Interviewer: What surface does this 63-residue minibinder cover? Its target is an ABC transporter Uup C-terminal domain-containing protein from a Desulfobacteraceae bacterium.

Target: MEEYPGNLNEYYDHLERIAKTSSEGPDKKQSQVLSSRDKKSRRAQKRQEAERRHLIRATLKPIQEKLVVLEERISDLEKRQKELETILSDPGIFSDKNKSPLFLNEYKEVREKLIELIARWEFAQDQLESTKRGLGI

Starting binder: MSRERLSRREKAILYGSFLAAGELDPEEAYRLVVGPEDAERFRRDPREFSEIFEEFLREAPAA

The predicted pose of the binder on its target:
Amino acid sequence: MEEYPGNLNEYYDHLERIAKTSSEGPDKKQSQVLSSRDKKSRRAQKRQEAERRHLIRATLKPIQEKLVVLEERISDLEKRQKELETILSDPGIFSDKNKSPLFLNEYKEVREKLIELIARWEFAQDQLESTKRGLGI
Amino acid sequence: MSRERLSRREKAILYGSFLAAGELDPEEAYRLVVGPEDAERFRRDPREFSEIFEEFLREAPAA
């Protein structure tokens, strides 16, 4: 029986303290002697990393916003498609020669739009993945 | 990609409905309703699917 006898979170905290102590031990003196040139270089590197993260977010955002809109439109049409399938699965609707053609035409229009929007969604997903690869993420 | 949303029965009903109403020709109905996988089966044995649609219409309530 090899169960850890304490809280799992306490175990992870313990591992984290071990890793932290290990990294602190050897460099107490070196942190005090860092040159101002090294601090300036480290600060410039952090600034470049922050600017890169901002650029990545700004580059991806328009694609992600397009996907949100497409997914909402697709979801609304899928809901309507399901409603129409329920209506059109009732044999009684086909006795109503005035309403059944209207529901059939709406179902056709919903299907055509879904096929179009799903193709646009797939293209935008490929665009997102290609853009991420170009950014190295 | 597309989920299995429509059963074979539902495809037969919708396909038959579009043809009976004259809203789609057979190839458009295959594309919009049946999908390419089932379209070959519908073309090869249309009698099975028309029988499903005819049974569905007979289920309509009397006046």

Designer: It covers two helical stretches and the turn between them, where target Leu88, Pro91, Phe94, Leu104 and Tyr107 form a largely nonpolar patch bordered by Glu85, Lys108 and Arg111. All structures and binding changes here are computed predictions, not measurements. Each variant is built on the best binder so far, the baseline, and compared with it.

Interviewer: Would Phe18His, in the binder's first helix, mature affinity?

Designer: No, predicted affinity erodes. Phe18 lies against target Leu104, Tyr107 and Lys108, and with histidine the binder cannot be placed reliably. The smaller, more polar ring probably suits that patch less well.

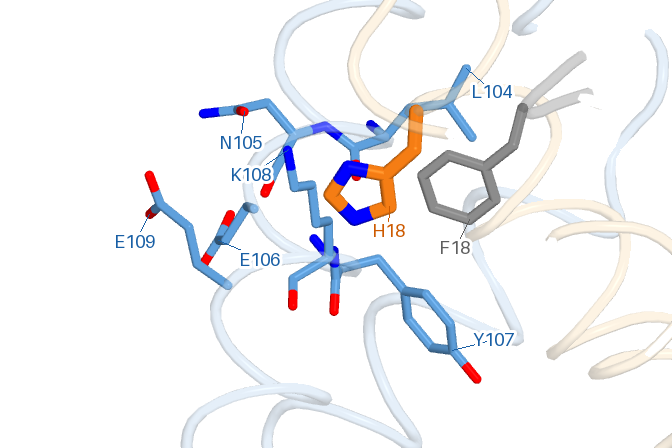
Phe18His overlaid on the baseline pose near target Leu104, Tyr107 and Lys108, with the old side chain gray, the new orange and target residues blue. Here and below, any dashes link polar atoms that lie close in one sampled model; the text counts only contacts that most of the models share.

Interviewer: Is the variant with Leu57Phe and Ala60Met worse at binding?

Designer: Yes, it is predicted to be worse. Leu57, in helix four, meets target Phe94, and Ala60, just beyond, meets target Pro91. The pose becomes uncertain, perhaps from crowding by either larger side chain.

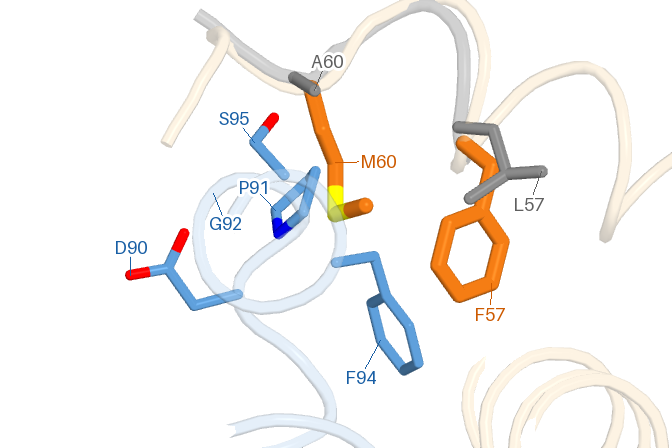
Leu57Phe and Ala60Met overlaid on the baseline pose near target Pro91 and Phe94.

Interviewer: Do Met1Asn and Leu6Tyr impair binding?

Designer: Yes, modelled binding is impaired. The terminal Met1 has no steady partner, while Leu6, in helix one, rests against target Glu85. No dependable pose emerges to show which replacement matters.

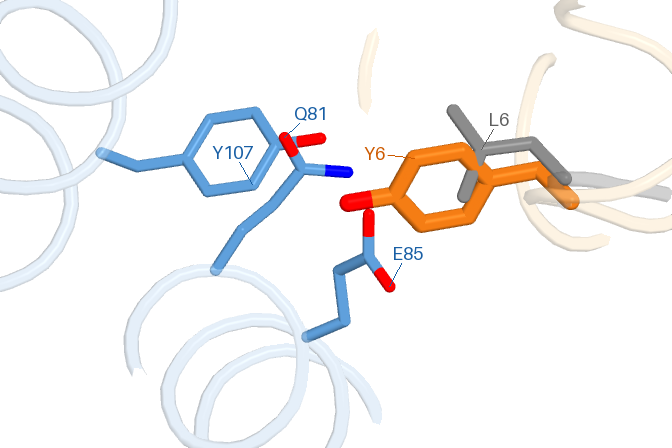
Leu6Tyr overlaid on the baseline pose near target Gln81, Glu85 and Tyr107.

Interviewer: Would Glu10Arg with Ser17Met count as affinity-maturing?

Designer: Yes, predicted affinity rises, and both helix-one replacements enter the baseline. Arg10 reaches target Glu85, where Glu10 had no stable contact. Met17 keeps serine's contacts with target Phe94 and Leu104 and adds Leu88. Better charge matching and fuller nonpolar packing could each contribute. Elsewhere, target Glu85 trades binder Leu6 for Leu14, binder Ala60 reaches target Phe94, and binder Pro61 gains a backbone hydrogen bond to target Ser95.

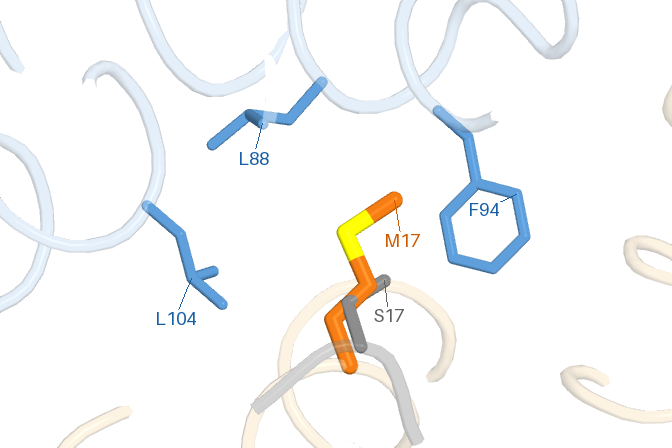
Ser17Met beside target Leu88, Phe94 and Leu104.

Interviewer: Does the variant with Leu32Ile and Phe56Tyr bind worse than that baseline?

Designer: No, it is predicted to bind better, so both stay. In helix two, Ile32 retains contact with target Lys108 and Arg111, including a backbone hydrogen bond to the latter, and adds Glu112. In helix four, Tyr56 still covers target Ser89, Asp90, Pro91 and Phe94, and now hydrogen-bonds to the backbone of Leu88. Its new hydroxyl may help, but the two effects cannot be separated.

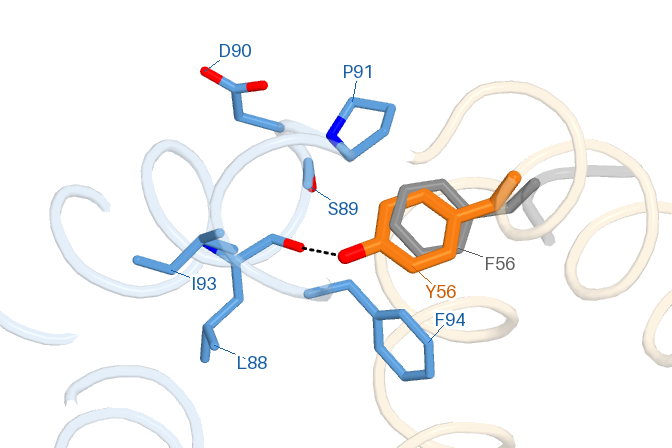
Phe56Tyr beside target Leu88, Ser89, Pro91 and Phe94.

Interviewer: Do Arg31Asn and Glu59Leu harm binding?

Designer: Yes, predicted binding falls sharply. Arg31, in helix two, only grazes target Arg111 and Ile115, and Glu59, in helix four, leans on target Pro91. The variant has no trustworthy pose, and these modest contacts don't explain so large a loss.

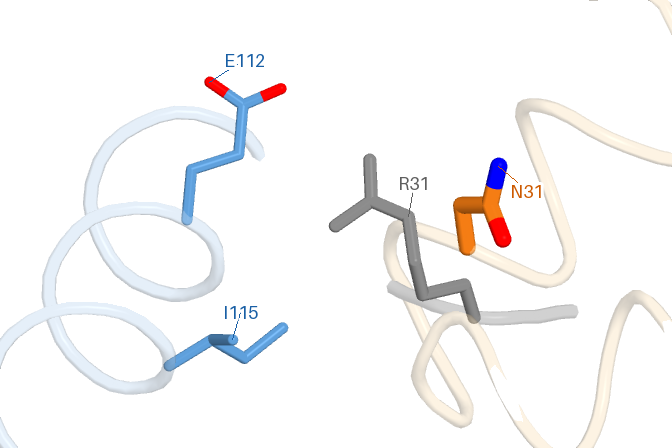
Arg31Asn near target Glu112 and Ile115.

Interviewer: Would Arg9Asp with Pro61Ala raise affinity?

Designer: No, computed affinity drops. Arg9, in helix one, brushes target Ser89, while Pro61, in the tail, contacts target Gly92 and Ser95 and makes that backbone hydrogen bond. Neither new residue holds a steady contact. Losing proline's rigidity may loosen the tail, though the charge reversal could also matter.

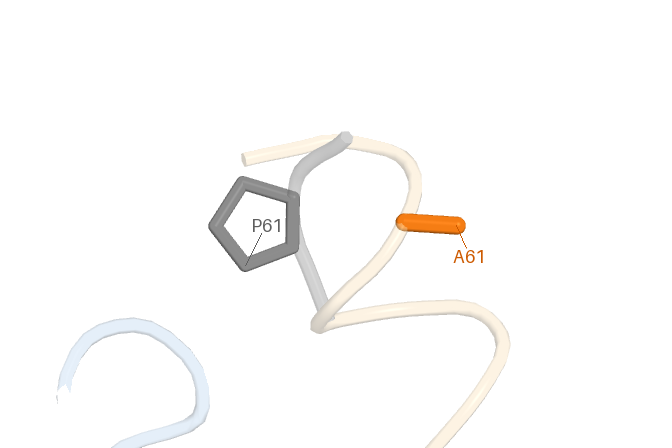
Pro61Ala, with the old binder overlaid on the new pose and no target residue close enough to draw.

Interviewer: Is the Ile13Gln and Met17Ile variant a weaker binder?

Designer: Yes, far weaker in the prediction. From helix one, Ile13 touches target Ser89 and Met17 spans target Leu88, Phe94 and Leu104. The variant finds no convincing placement. Added polarity at 13, or a shorter, branched side chain at 17, may spoil the fit.

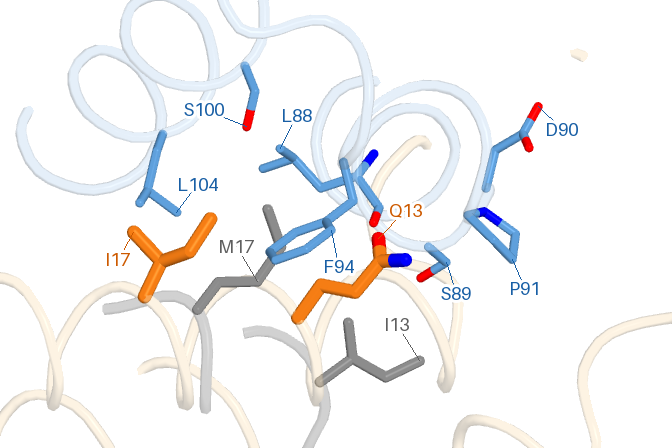
Ile13Gln and Met17Ile overlaid on the baseline pose near target Leu88, Ser89, Phe94 and Leu104.

Interviewer: Do Leu14Tyr and Ala60Leu impair binding?

Designer: Yes, a severe loss is predicted. Leu14, in helix one, sits against target Leu88 and Tyr107, and Ala60 against target Pro91 and Phe94. Both replacements add bulk where room may be limited, and the pose becomes unreliable.

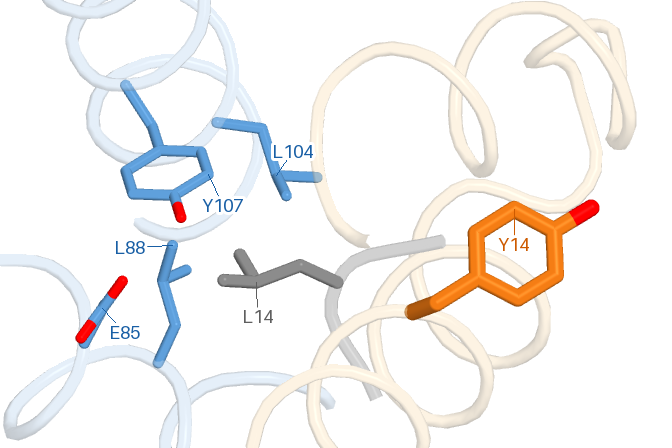
Leu14Tyr near target Glu85, Leu88 and Tyr107.

Interviewer: Would Leu14Ile alone mature affinity?

Designer: Yes, predicted affinity improves, and Ile14 joins the baseline. It keeps target Leu88 and Tyr107 and adds Glu85. Size and nonpolar character are unchanged, so the different branching probably fits better. Binder Arg10 also gains a hydrogen bond to target Thr86, and binder Pro36 and Phe53 reach target Ile115 and Phe94, respectively. The gain comes despite binder Tyr56 losing its hydrogen bond and its contacts with target Ser89 and Asp90.

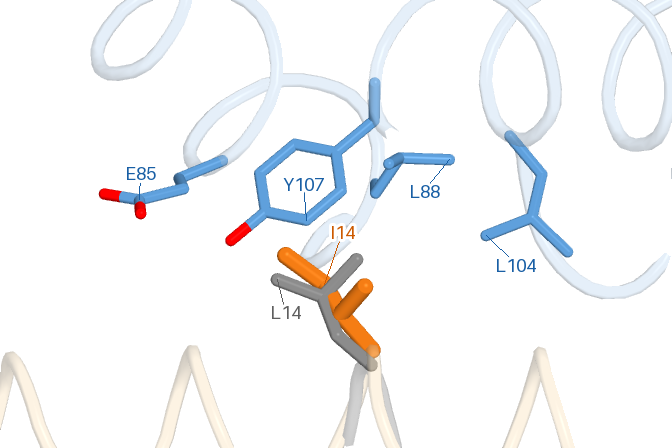
Leu14Ile near target Glu85, Leu88 and Tyr107.

Interviewer: Is binding worse with Ile14Arg and Glu37Ile?

Designer: Yes, it is expected to be much worse. Glu37, in helix three, lies near the like-charged target Glu122, but any relief of repulsion yields no credible pose. Arginine may put a long, charged side chain where Ile14 fits against target Leu88 and Tyr107, although its effect isn't isolated.

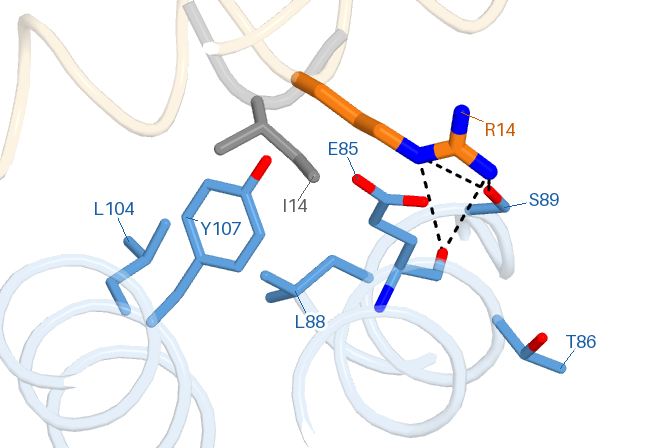
Ile14Arg near target Glu85, Leu88 and Tyr107.

Interviewer: Do Val33Ile and Ala63Tyr weaken binding?

Designer: Yes, modelled binding weakens greatly. Val33, in helix two, skims target Tyr107 and Arg111, and the terminal Ala63 hardly reaches target Ser95. The variant's placement is uncertain, and such light contacts leave the loss unexplained.

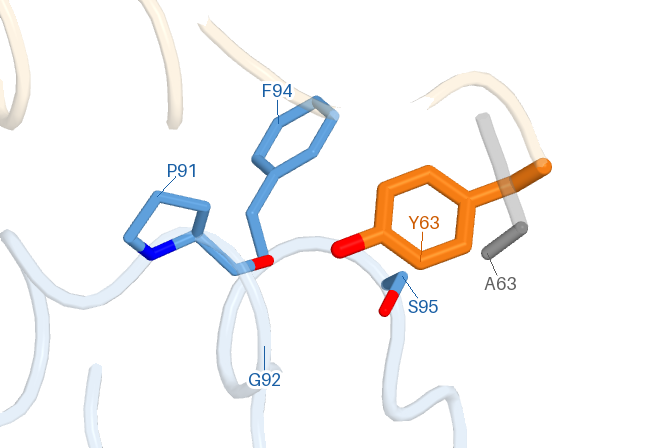
Ala63Tyr overlaid on the baseline pose near target Pro91, Phe94 and Ser95.

Interviewer: Would Ile14Val with Phe18Trp be affinity-maturing?

Designer: No, predicted affinity erodes badly. The binder shifts, and neither new residue keeps steady contact with the patch around target Tyr107. Binder Met17 loses target Leu88, binder Phe53 loses target Phe94, and binder Arg10 swaps its hydrogen bond to target Thr86 for a salt bridge with Glu85. That bridge apparently cannot offset the disrupted packing.

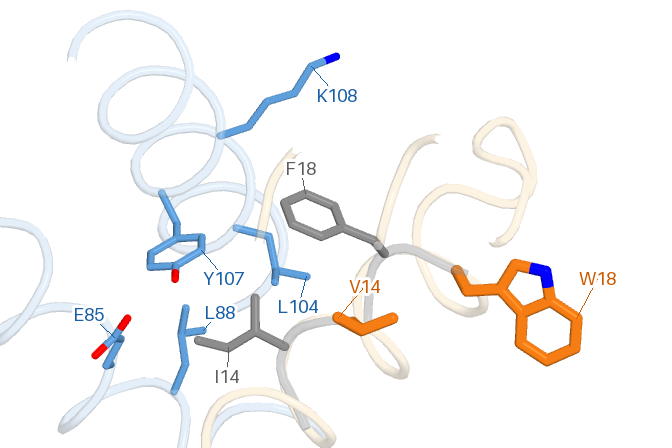
Ile14Val and Phe18Trp near target Leu88, Leu104, Tyr107 and Lys108.

Interviewer: Does the Val33His and Tyr56Leu variant bind less well than the baseline?

Designer: Yes, far less well, as modelled. Val33 lightly touches target Tyr107 and Arg111, and Tyr56 rests on target Pro91. With a polar ring at 33 and no ring at 56, no clear pose emerges, and either change could be responsible.

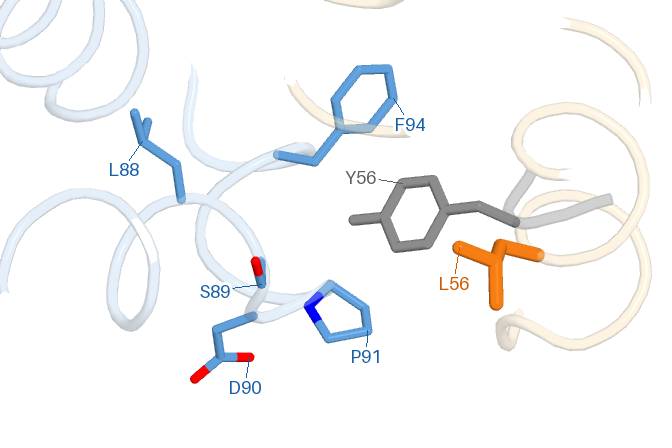
Tyr56Leu overlaid on the baseline pose near target Ser89, Pro91 and Phe94.

Interviewer: Do Phe53Tyr and Ala60Val impair binding?

Designer: No, they improve predicted binding, and both are carried forward. Tyr53, in helix four, keeps the contact with target Phe94. Ala60 has no steady partner by now, whereas Val60 meets target Pro91 and Phe94. A compact nonpolar group may fill that space well, though valine can't take sole credit. Binder Arg10 and Ile13 also gain contacts with target Glu85 and Phe94, respectively, and binder Tyr56 hydrogen-bonds to the backbone of target Ser89.

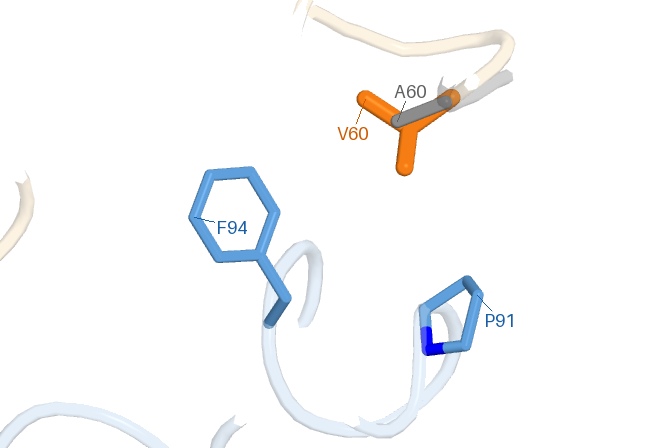
Ala60Val beside target Pro91 and Phe94.

Interviewer: Would Val33Glu improve affinity?

Designer: No, computed affinity falls steeply. Valine only brushes target Tyr107 and Arg111, yet glutamate leaves no reliable pose, despite the positive charge nearby. Those contacts don't account for it; perhaps valine supports the binder's own fold.

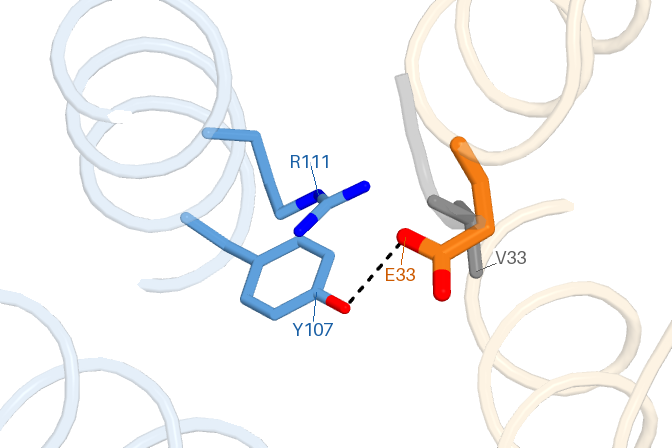
Val33Glu near target Tyr107 and Arg111.

Interviewer: Is the Tyr15Phe and Val34Met variant worse at binding?

Designer: Yes, it is predicted to be worse. Position 15, in helix one, has no steady target contact either way, and position 34, in helix two, still just grazes target Arg111. Binder Ile32 even gains contact with target Lys108, so the interface offers no clear explanation.

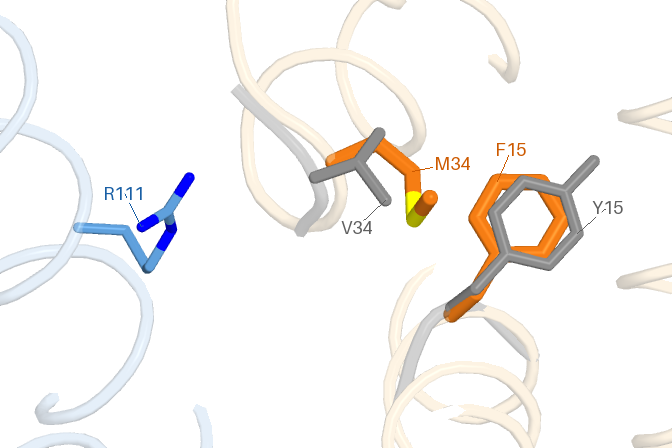
Tyr15Phe and Val34Met shown with target Arg111.

Interviewer: Which design comes out best overall?

Designer: The one carrying Glu10Arg, Leu14Ile, Ser17Met, Leu32Ile, Phe53Tyr, Phe56Tyr and Ala60Val. Its predicted binding is far better than the starting binder's, and its interface is modelled with confidence.

Its sequence is: MSRERLSRRRKAIIYGMFLAAGELDPEEAYRIVVGPEDAERFRRDPREFSEIYEEYLREVPAA

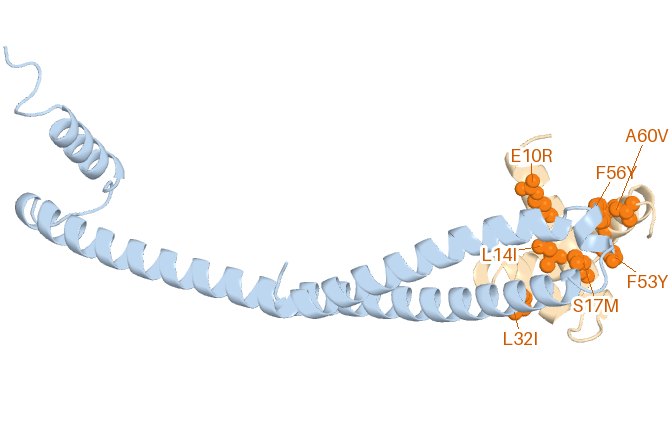
The whole final complex, with the target pale blue, the binder pale orange and side chains that differ from the start as orange spheres.

Interviewer: What does this target want from a binder?

Designer: The predictions favor a closely fitted nonpolar face on helix one: branched Ile14, flexible Met17 and aromatic Phe18, together covering target Leu88, Phe94, Leu104 and Tyr107. They also favor surrounding target Phe94 with binder Ile13, Leu57, the rings of Tyr53 and Tyr56, and a compact Val60, with Tyr56 bonding to the target backbone. At the edges, they favor the binder's positive Arg10 beside target Glu85 and its nonpolar Ile32 against target Arg111. Among the gains, only Ile14 is established on its own.

They disfavor histidine at binder position 18 and glutamate at 33. Less certainly, because these come in pairs, they argue against tyrosine, arginine or valine at 14, isoleucine at 17, tryptophan at 18, leucine at 56, and leucine or methionine at 60. They also favor keeping Val33, however little it touches the target, since every variant that replaces it loses heavily in predicted binding.